Replacements in a nanobody against a NifU family protein

The surface covered by this nanobody, on a NifU family protein from Actinomycetota, was made of helices and an adjoining loop. It offered a nonpolar patch of methionine, phenylalanine, isoleucine and proline, along with several acidic side chains. Every structure and every verdict on binding here came from computation, not measurement.

Target sequence: MSGRRQPDIESVVSALHPFSSGLEADGYTLQVGLADGEGLCVEIVAGPEACEDCLIPKEMFTQMIVSTLDSKGLAFERVTLVYPNDRN

Starting nanobody, numbered sequentially rather than by an antibody scheme: QVQLVESGGGLVQAGGSLRLSCAASGRKYSIFDTGWFRQAPGKEREFVAAIDLTRGRTYYADSVKGRFTISRDNAKNTVYLQMNSLKPEDTAVYYCAATFIYDDDDSEDDFQFYWGQGTQVTVSS

In silico complex, binder last:
């Protein structure tokens, strides 16, 4: 019986490792959380040494994340990307 | 109106190489952060590679790492995807996506995000 695999945090973190390692070099941490209704929240958290203008624009990074997860069979109905500046 | 224009697609034998280009059609716009994506028949769109202008950091999907190289020529305002050691499974429509910066007094400084029209890459065995 083939079907949608249940997403888990470990698989998502592994799939996004190429992005998280690059972000760490710029002083950011990538955090993921599962939400009810098969949503995924990806939050970018600025550390004390974060480079303020080093983040890829949110629209581009959302496409990178969604395309990567979709191609690995980890698709979510909703993916929300939260940047540090979203809360001005 | 600004448009992204991909070029360099075509038919190539397995083991061969192609170089895709992504350039803006308008003279007042600079391509900024750029990504390449591809979609094969019957498959989901797949991330291939991206380049971050600020630090020049590059990102690659595992399926292309070591074979594809993304780069930027600032003088030509063009982003390239060099594809080496091509395989039949690389066959797809390749899309670039990029952010633009409008080159004026920045009174209206919104970044614009656009997809290109796509270019077909076909790798025969």
């Amino acid at each position: 019986m083939s079907g949608r695999r249940q997403p888990d945090i470990e698989s998502v973190v592994s799939a996004l490792h190429p992005f998280s390692s690059g972000l760490e070099a710029d002083g950011y941490t990538l955090q993921v959380g599962l939400a009810d209704g098969e949503g995924l929240c990806v939050e970018i958290v600025a550390g004390p040494e974060a480079c303020e203008d080093c983040l890829i624009p949110k629209e581009m990074f959302t496409q990178m994340i969604v395309s990567t997860l979709d191609s690995k069979g980890l698709a979510f109905e909703r993916v929300t990307l939260v940047y540090p500046n979203d809360r001005n | 109106q600004v448009q992204l224009v991909e070029s360099g697609g075509g038919l190539v034998q397995a083991g061969g190489s192609l170089r895709l280009s992504c350039a803006a059609s308008g003279r007042k716009y600079s391509i900024f952060d750029t990504g390449w994506f591809r979609q094969a028949p019957g498959k989901e769109r797949e991330f291939v590679a991206a380049i971050d202008l600020t630090r020049g950091r590059t990102y690659y999907a595992d399926s292309v790492k070591g074979r594809f190289t993304i780069s930027r020529d600032n003088a030509k305002n063009t982003v390239y995807l060099q594809m080496n050691s091509l395989k039949p499974e690389d066959t797809a429509v390749y899309y670039c996506a990029a952010t633009f910066i409008y080159d004026d007094d920045d009174s209206e400084d919104d970044f614009q995000f656009y997809w290109g029209q796509g270019t077909q890459v076909t790798v025969s065995s």

In the starting model, the binder's CDR2 lay against target F19, G22, D26 and the loop around C54. Framework F37 and F47 met target M64, and CDR3 reached target P57, E59, M60 and Q63. Each candidate was built on and compared with the reference, the best design so far.

Candidate 1, R55→G/D104→Y, came out far behind in the prediction. Binder R55 had formed a salt bridge with target D26 and rested on C51 and C54, while binder D104 had no steady partner. Losing the arginine was the likelier cause, though the candidate had no reliable pose.

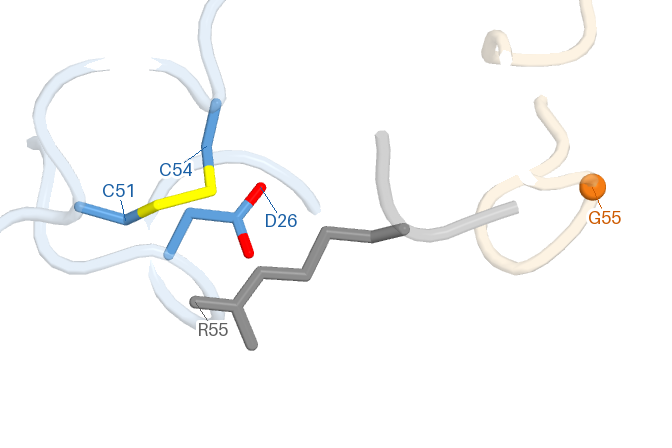
R55→G overlaid on the reference pose near target D26, C51 and C54, with the old side chain gray, the new orange and the target's residues blue. Here and below, any dashes link polar atoms that lie close in one sampled model; the text follows the consensus of the predictions, so the two can differ.

Candidate 2, T34→R/Y59→F/A97→V/F113→Y, underperformed badly in silico and could not be placed with confidence. Binder T34 and A97 had only grazed target M60, while Y59 and F113 had lain against the helices. Removing a hydroxyl from one ring and adding it to the other looked mild, but no replacement could be singled out.

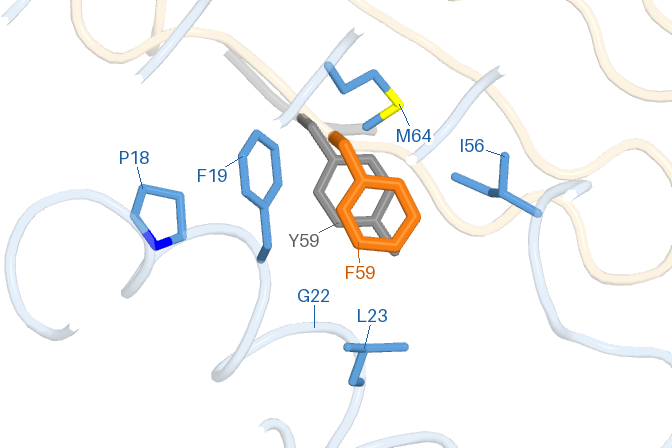
Y59→F among target F19, G22, I56 and M64.

For candidate 3, D33→A/G35→Q, the predicted effect was strongly negative. In CDR1, D33 had rested on target P57 and G35 had brushed M60. Glutamine may have lacked room where glycine sat, but no dependable pose showed this.

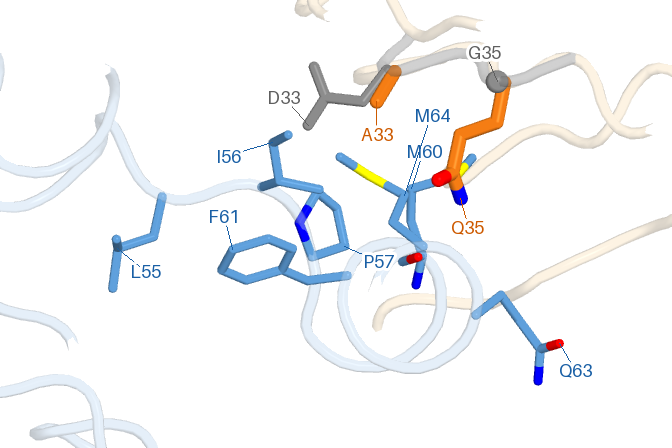
D33→A/G35→Q overlaid on the reference pose near target P57, M60 and M64.

Candidate 4, T34→V/Y59→V/T99→F/F113→N, fell far behind in the prediction, its placement uncertain. It removed the binder rings that had covered target F19 and M64 (Y59) and M60 and Q63 (F113), and added bulk beside target P57. Either change could have spoiled the fit.

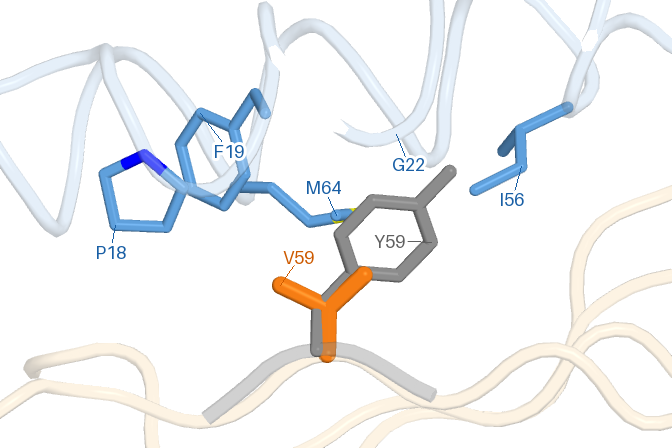
Y59→V overlaid on the reference pose near target F19, G22, I56 and M64.

Candidate 5, G35→R/A50→G/R55→T/Y59→L, greatly underperformed in silico. It put a long, charged side chain near target M60, trimmed the binder's cover over M64 and removed an arginine paired with D26. Without a trustworthy pose, all remained possible causes.

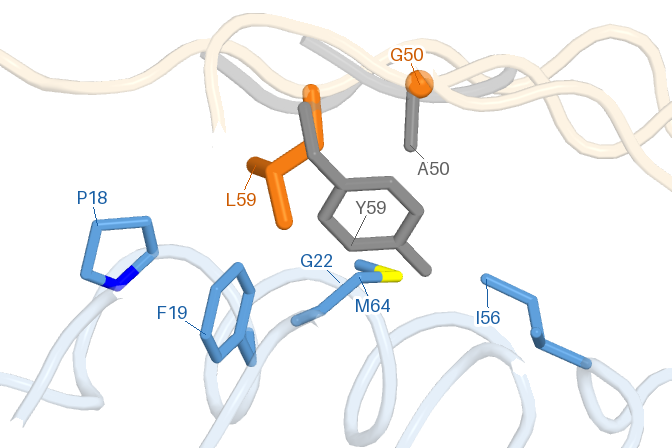
Y59→L/A50→G overlaid on the reference pose near target F19, I56 and M64.

In candidate 6, T34→M/D52→N/A97→F/T99→N had a large negative predicted effect. Binder D52 had sat close to target D26, so neutralizing it might have eased repulsion. Larger side chains near target M60 may have outweighed that, but the model settled on no clear arrangement.

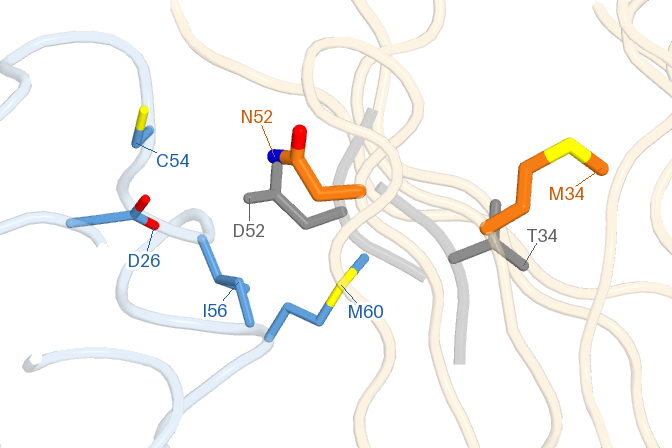
D52→N/T34→M with target D26, C54, I56 and M60.

Candidate 7, D33→Y/R55→G/A97→N/T99→I, came out far behind in the prediction. Binder R55 was again lost, and both D33 and T99, which had leaned on target P57, grew larger. The new contacts could not be read reliably.

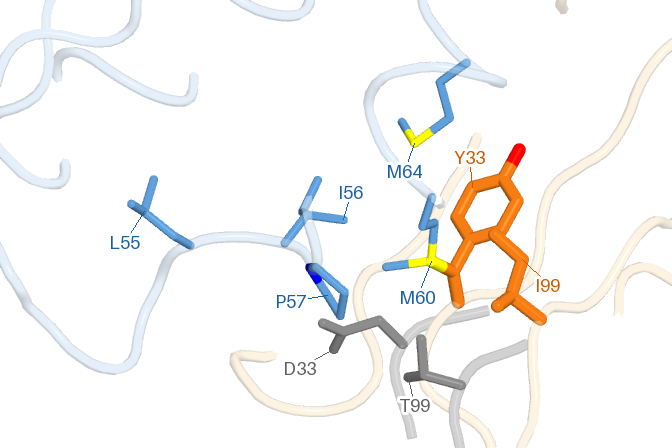
D33→Y/T99→I beside target I56, P57 and M60.

Candidate 8, T54→R/F113→L, outperformed the reference in silico. Binder R54 kept threonine's hydrogen bond to the backbone of target D53 and shifted its packing from C54 to that acidic residue, a plausible partner for arginine. Binder L113 still lay against target E59, M60 and Q63 and added a backbone hydrogen bond to E59, perhaps because a smaller side chain let CDR3 settle closer. Neither replacement was tested alone, and both were carried into the new reference.

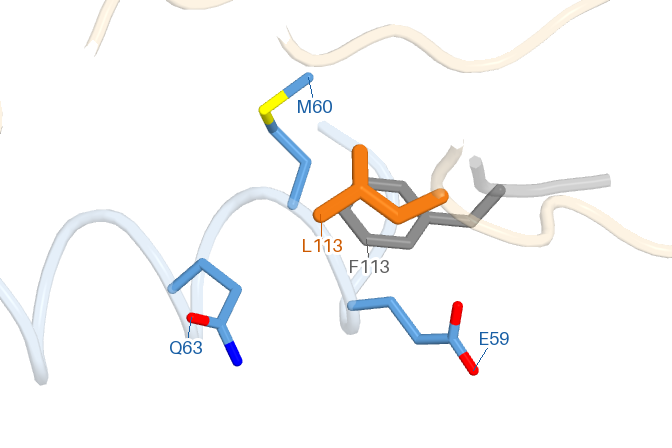
F113→L against target E59, M60 and Q63.

For candidate 9, T34→M/R54→K/R57→T/Q112→R, the predicted effect was sharply negative. Binder R57 had lain over target G22 and formed a salt bridge with D26, which short, neutral threonine could not reproduce. That was a plausible cause, although no credible pose emerged.

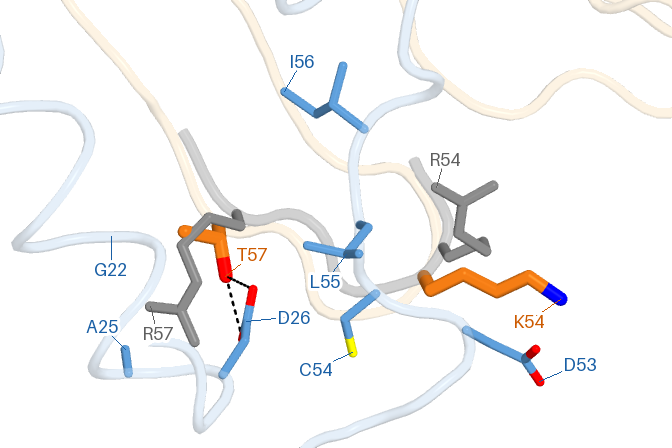
R57→T/R54→K near target G22, D26, D53 and C54.

Candidate 10, R55→G/R57→S, underperformed by a wide margin in silico. Both binder arginines had formed salt bridges with target D26. Now G55 had no steady partner, leaving target C51 and C54, and S57 offered D26 only a hydrogen bond. Binder E46 also left target S71. This suggested that the acidic site favored long, positive side chains.

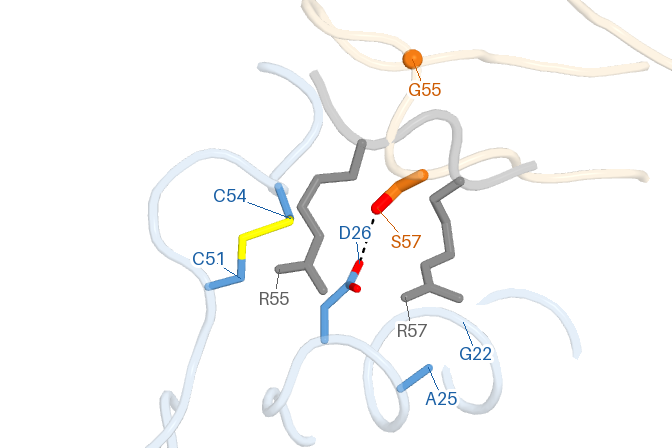
R57→S/R55→G with target G22, D26, C51 and C54.

Candidate 11, T34→F/Y59→L/T99→S/L113→F, landed far behind in the prediction. Binder Y59 had spanned target F19, G22, I56 and M64, whereas leucine reached only M64. Restoring F113 gave up the backbone hydrogen bond to target E59, and binder R54 and R57 lost packing too. These losses probably added up.

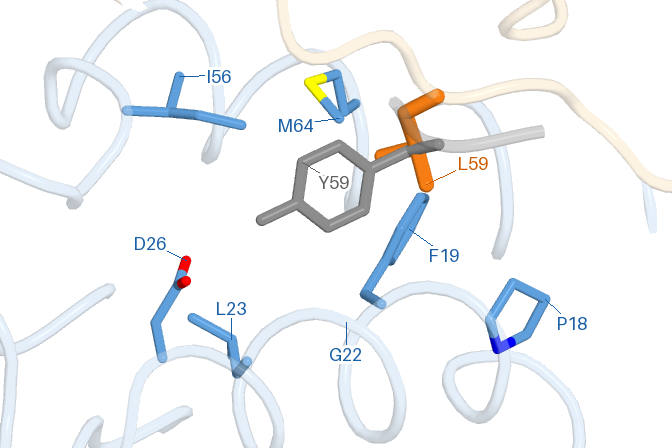
Y59→L among target F19, G22, I56 and M64.

Candidate 12, D33→F/T34→I/Y59→R/F111→Y, underperformed in silico. Binder F33 extended its position's contact from target P57 to I56 and M60, but R59 retained only I56 of tyrosine's partners. Arginine seemed a poor cover for that nonpolar patch, and the added CDR1 packing may have softened the loss.

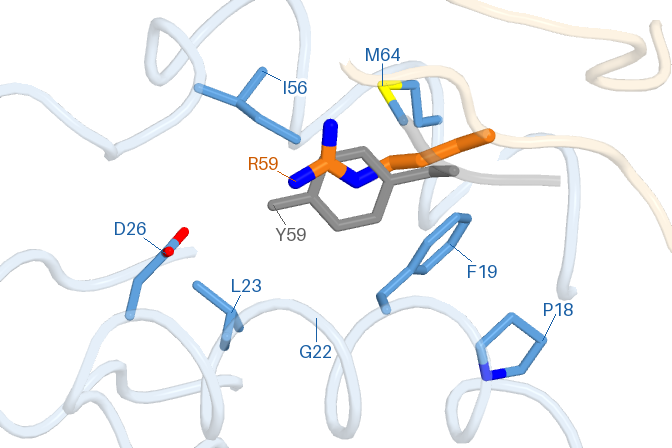
Y59→R near target F19, G22, I56 and M64.

Candidate 13, D52→A/D105→G/S107→Y/F111→G, came out ahead in the prediction. Alanine gave up most of binder D52's packing on target I56 but removed the negative charge near D26. Binder positions 105 and 107 had no steady contact before or after, G111 only skimmed target P57 where phenylalanine had packed, and D33 gained contact with target M60. Relief of repulsion was a reasonable explanation, though not an isolated one. All four replacements entered the reference.

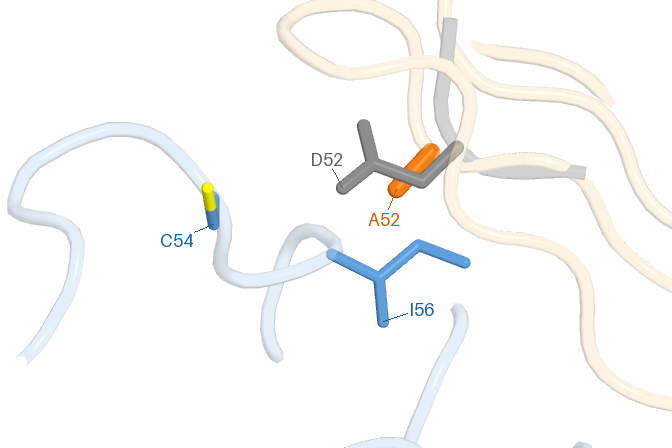
D52→A beside target C54 and I56.

In candidate 14, Y59→S/L113→V had a strongly negative predicted effect. Serine scarcely reached target F19 and M64, which tyrosine had covered. Valine met target P57 and E59 but lost leucine's packing on M60 and Q63 and its backbone hydrogen bond. Both side chains were probably too short.

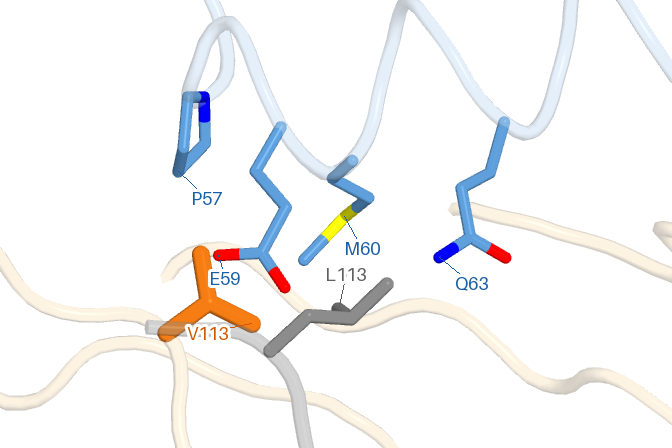
L113→V with target P57, E59, M60 and Q63.

Candidate 15, T34→A/R57→S/A97→Y/G111→Y, heavily underperformed in silico. The new tyrosines rested on target M60 and P57, but S57 again reduced a salt bridge with target D26 to a hydrogen bond. Binder L113 lost its bond to target E59, and framework E44 and E46 lost packing. The added rings apparently could not compensate.

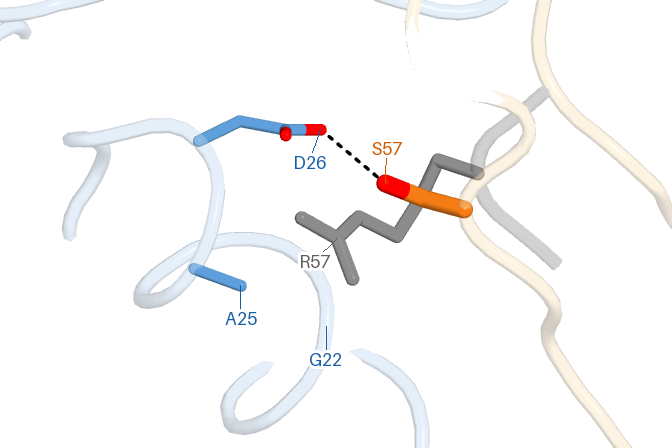
R57→S near target G22, A25 and D26.

Candidate 16, D33→E/I51→V/Y59→F/L113→Y, came out far behind in the prediction. Binder F59 traded target G22 for I56, and E33 moved from target I56 and M60 to P57. Binder Y113 lost the hydrogen bond to target E59, and both it and W115 left target Q63, suggesting that the larger ring displaced this stretch. A new salt bridge from binder D62 to target K72 did not rescue it.

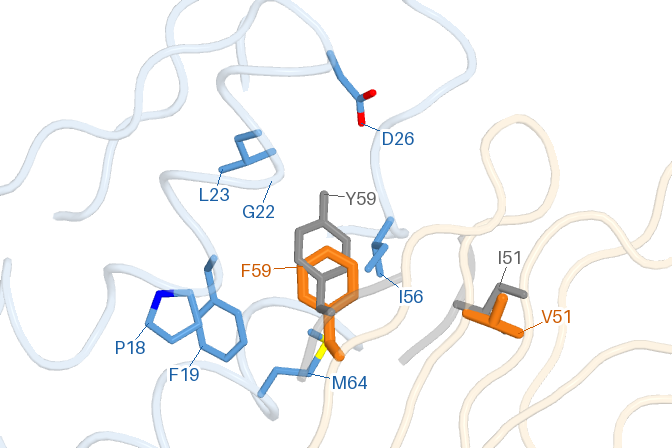
Y59→F/I51→V among target F19, G22, I56 and M64.

Candidate 17, I51→F/A97→G/A98→S/G111→L, came out about level in the prediction, so the reference stayed. These binder positions touched the target lightly at most, before and after. Elsewhere, gains such as a salt bridge from binder D62 to target K72 may have balanced losses such as binder D33's contact with target M60.

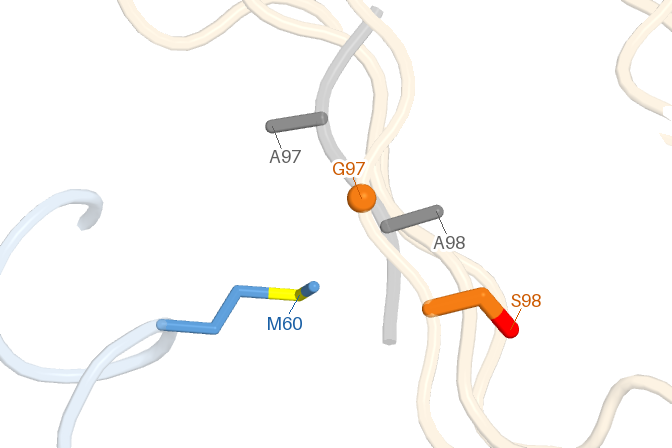
A97→G/A98→S beside target M60.

For candidate 18, D33→E/G35→N/R57→K/L113→Y, the predicted effect was large and negative. Lysine preserved the charge that had paired with target D26, while the other replacements added bulk near target M60. Crowding was possible, but the pose was too uncertain for contacts to explain the result.

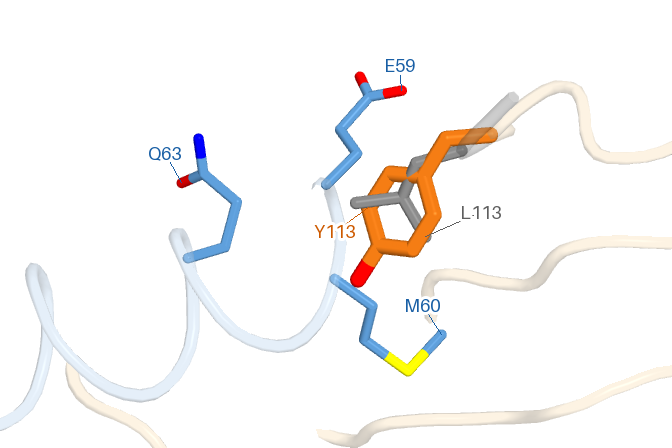
L113→Y overlaid on the reference pose near target E59, M60 and Q63.

The best design overall was candidate 13, which carried D52→A/T54→R/D105→G/S107→Y/F111→G/F113→L. It far outperformed the start in silico, and its interface was modelled with confidence.

Final sequence: QVQLVESGGGLVQAGGSLRLSCAASGRKYSIFDTGWFRQAPGKEREFVAAIALRRGRTYYADSVKGRFTISRDNAKNTVYLQMNSLKPEDTAVYYCAATFIYDDGDYEDDGQLYWGQGTQVTVSS

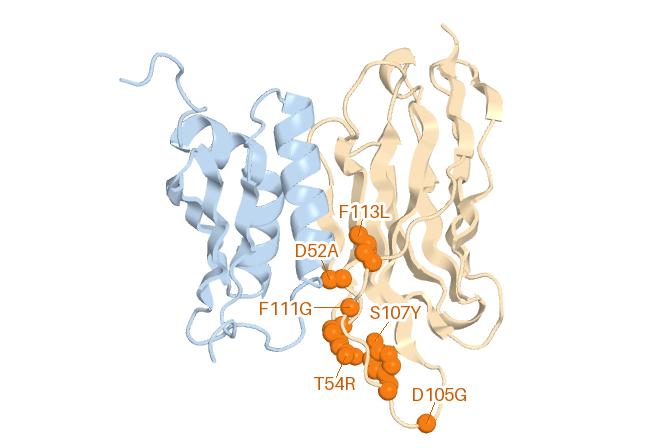
The whole final complex, with the target pale blue, the binder pale orange and the side chains that differ from the start as orange spheres.

Against this target, the predictions favored a positively charged CDR2: R57 paired with target D26, R55 on target C51 and C54, and R54 on target D53, with a small neutral residue at binder position 52. They also favored tyrosine at binder position 59 over target F19, G22 and M64, and leucine at 113 against target E59, M60 and Q63. Binder D33, A50 and T99 added packing on the nonpolar patch. Framework F37, R45, F47 and W115 held the target helix around Q63, M64 and S67, but were never varied.

The predictions disfavored shortening binder R55 or R57, replacing Y59, exchanging L113 for valine or an aromatic ring, and enlarging G35. Because every candidate combined replacements, these preferences were inferences from recurring patterns, and real binding remained untested.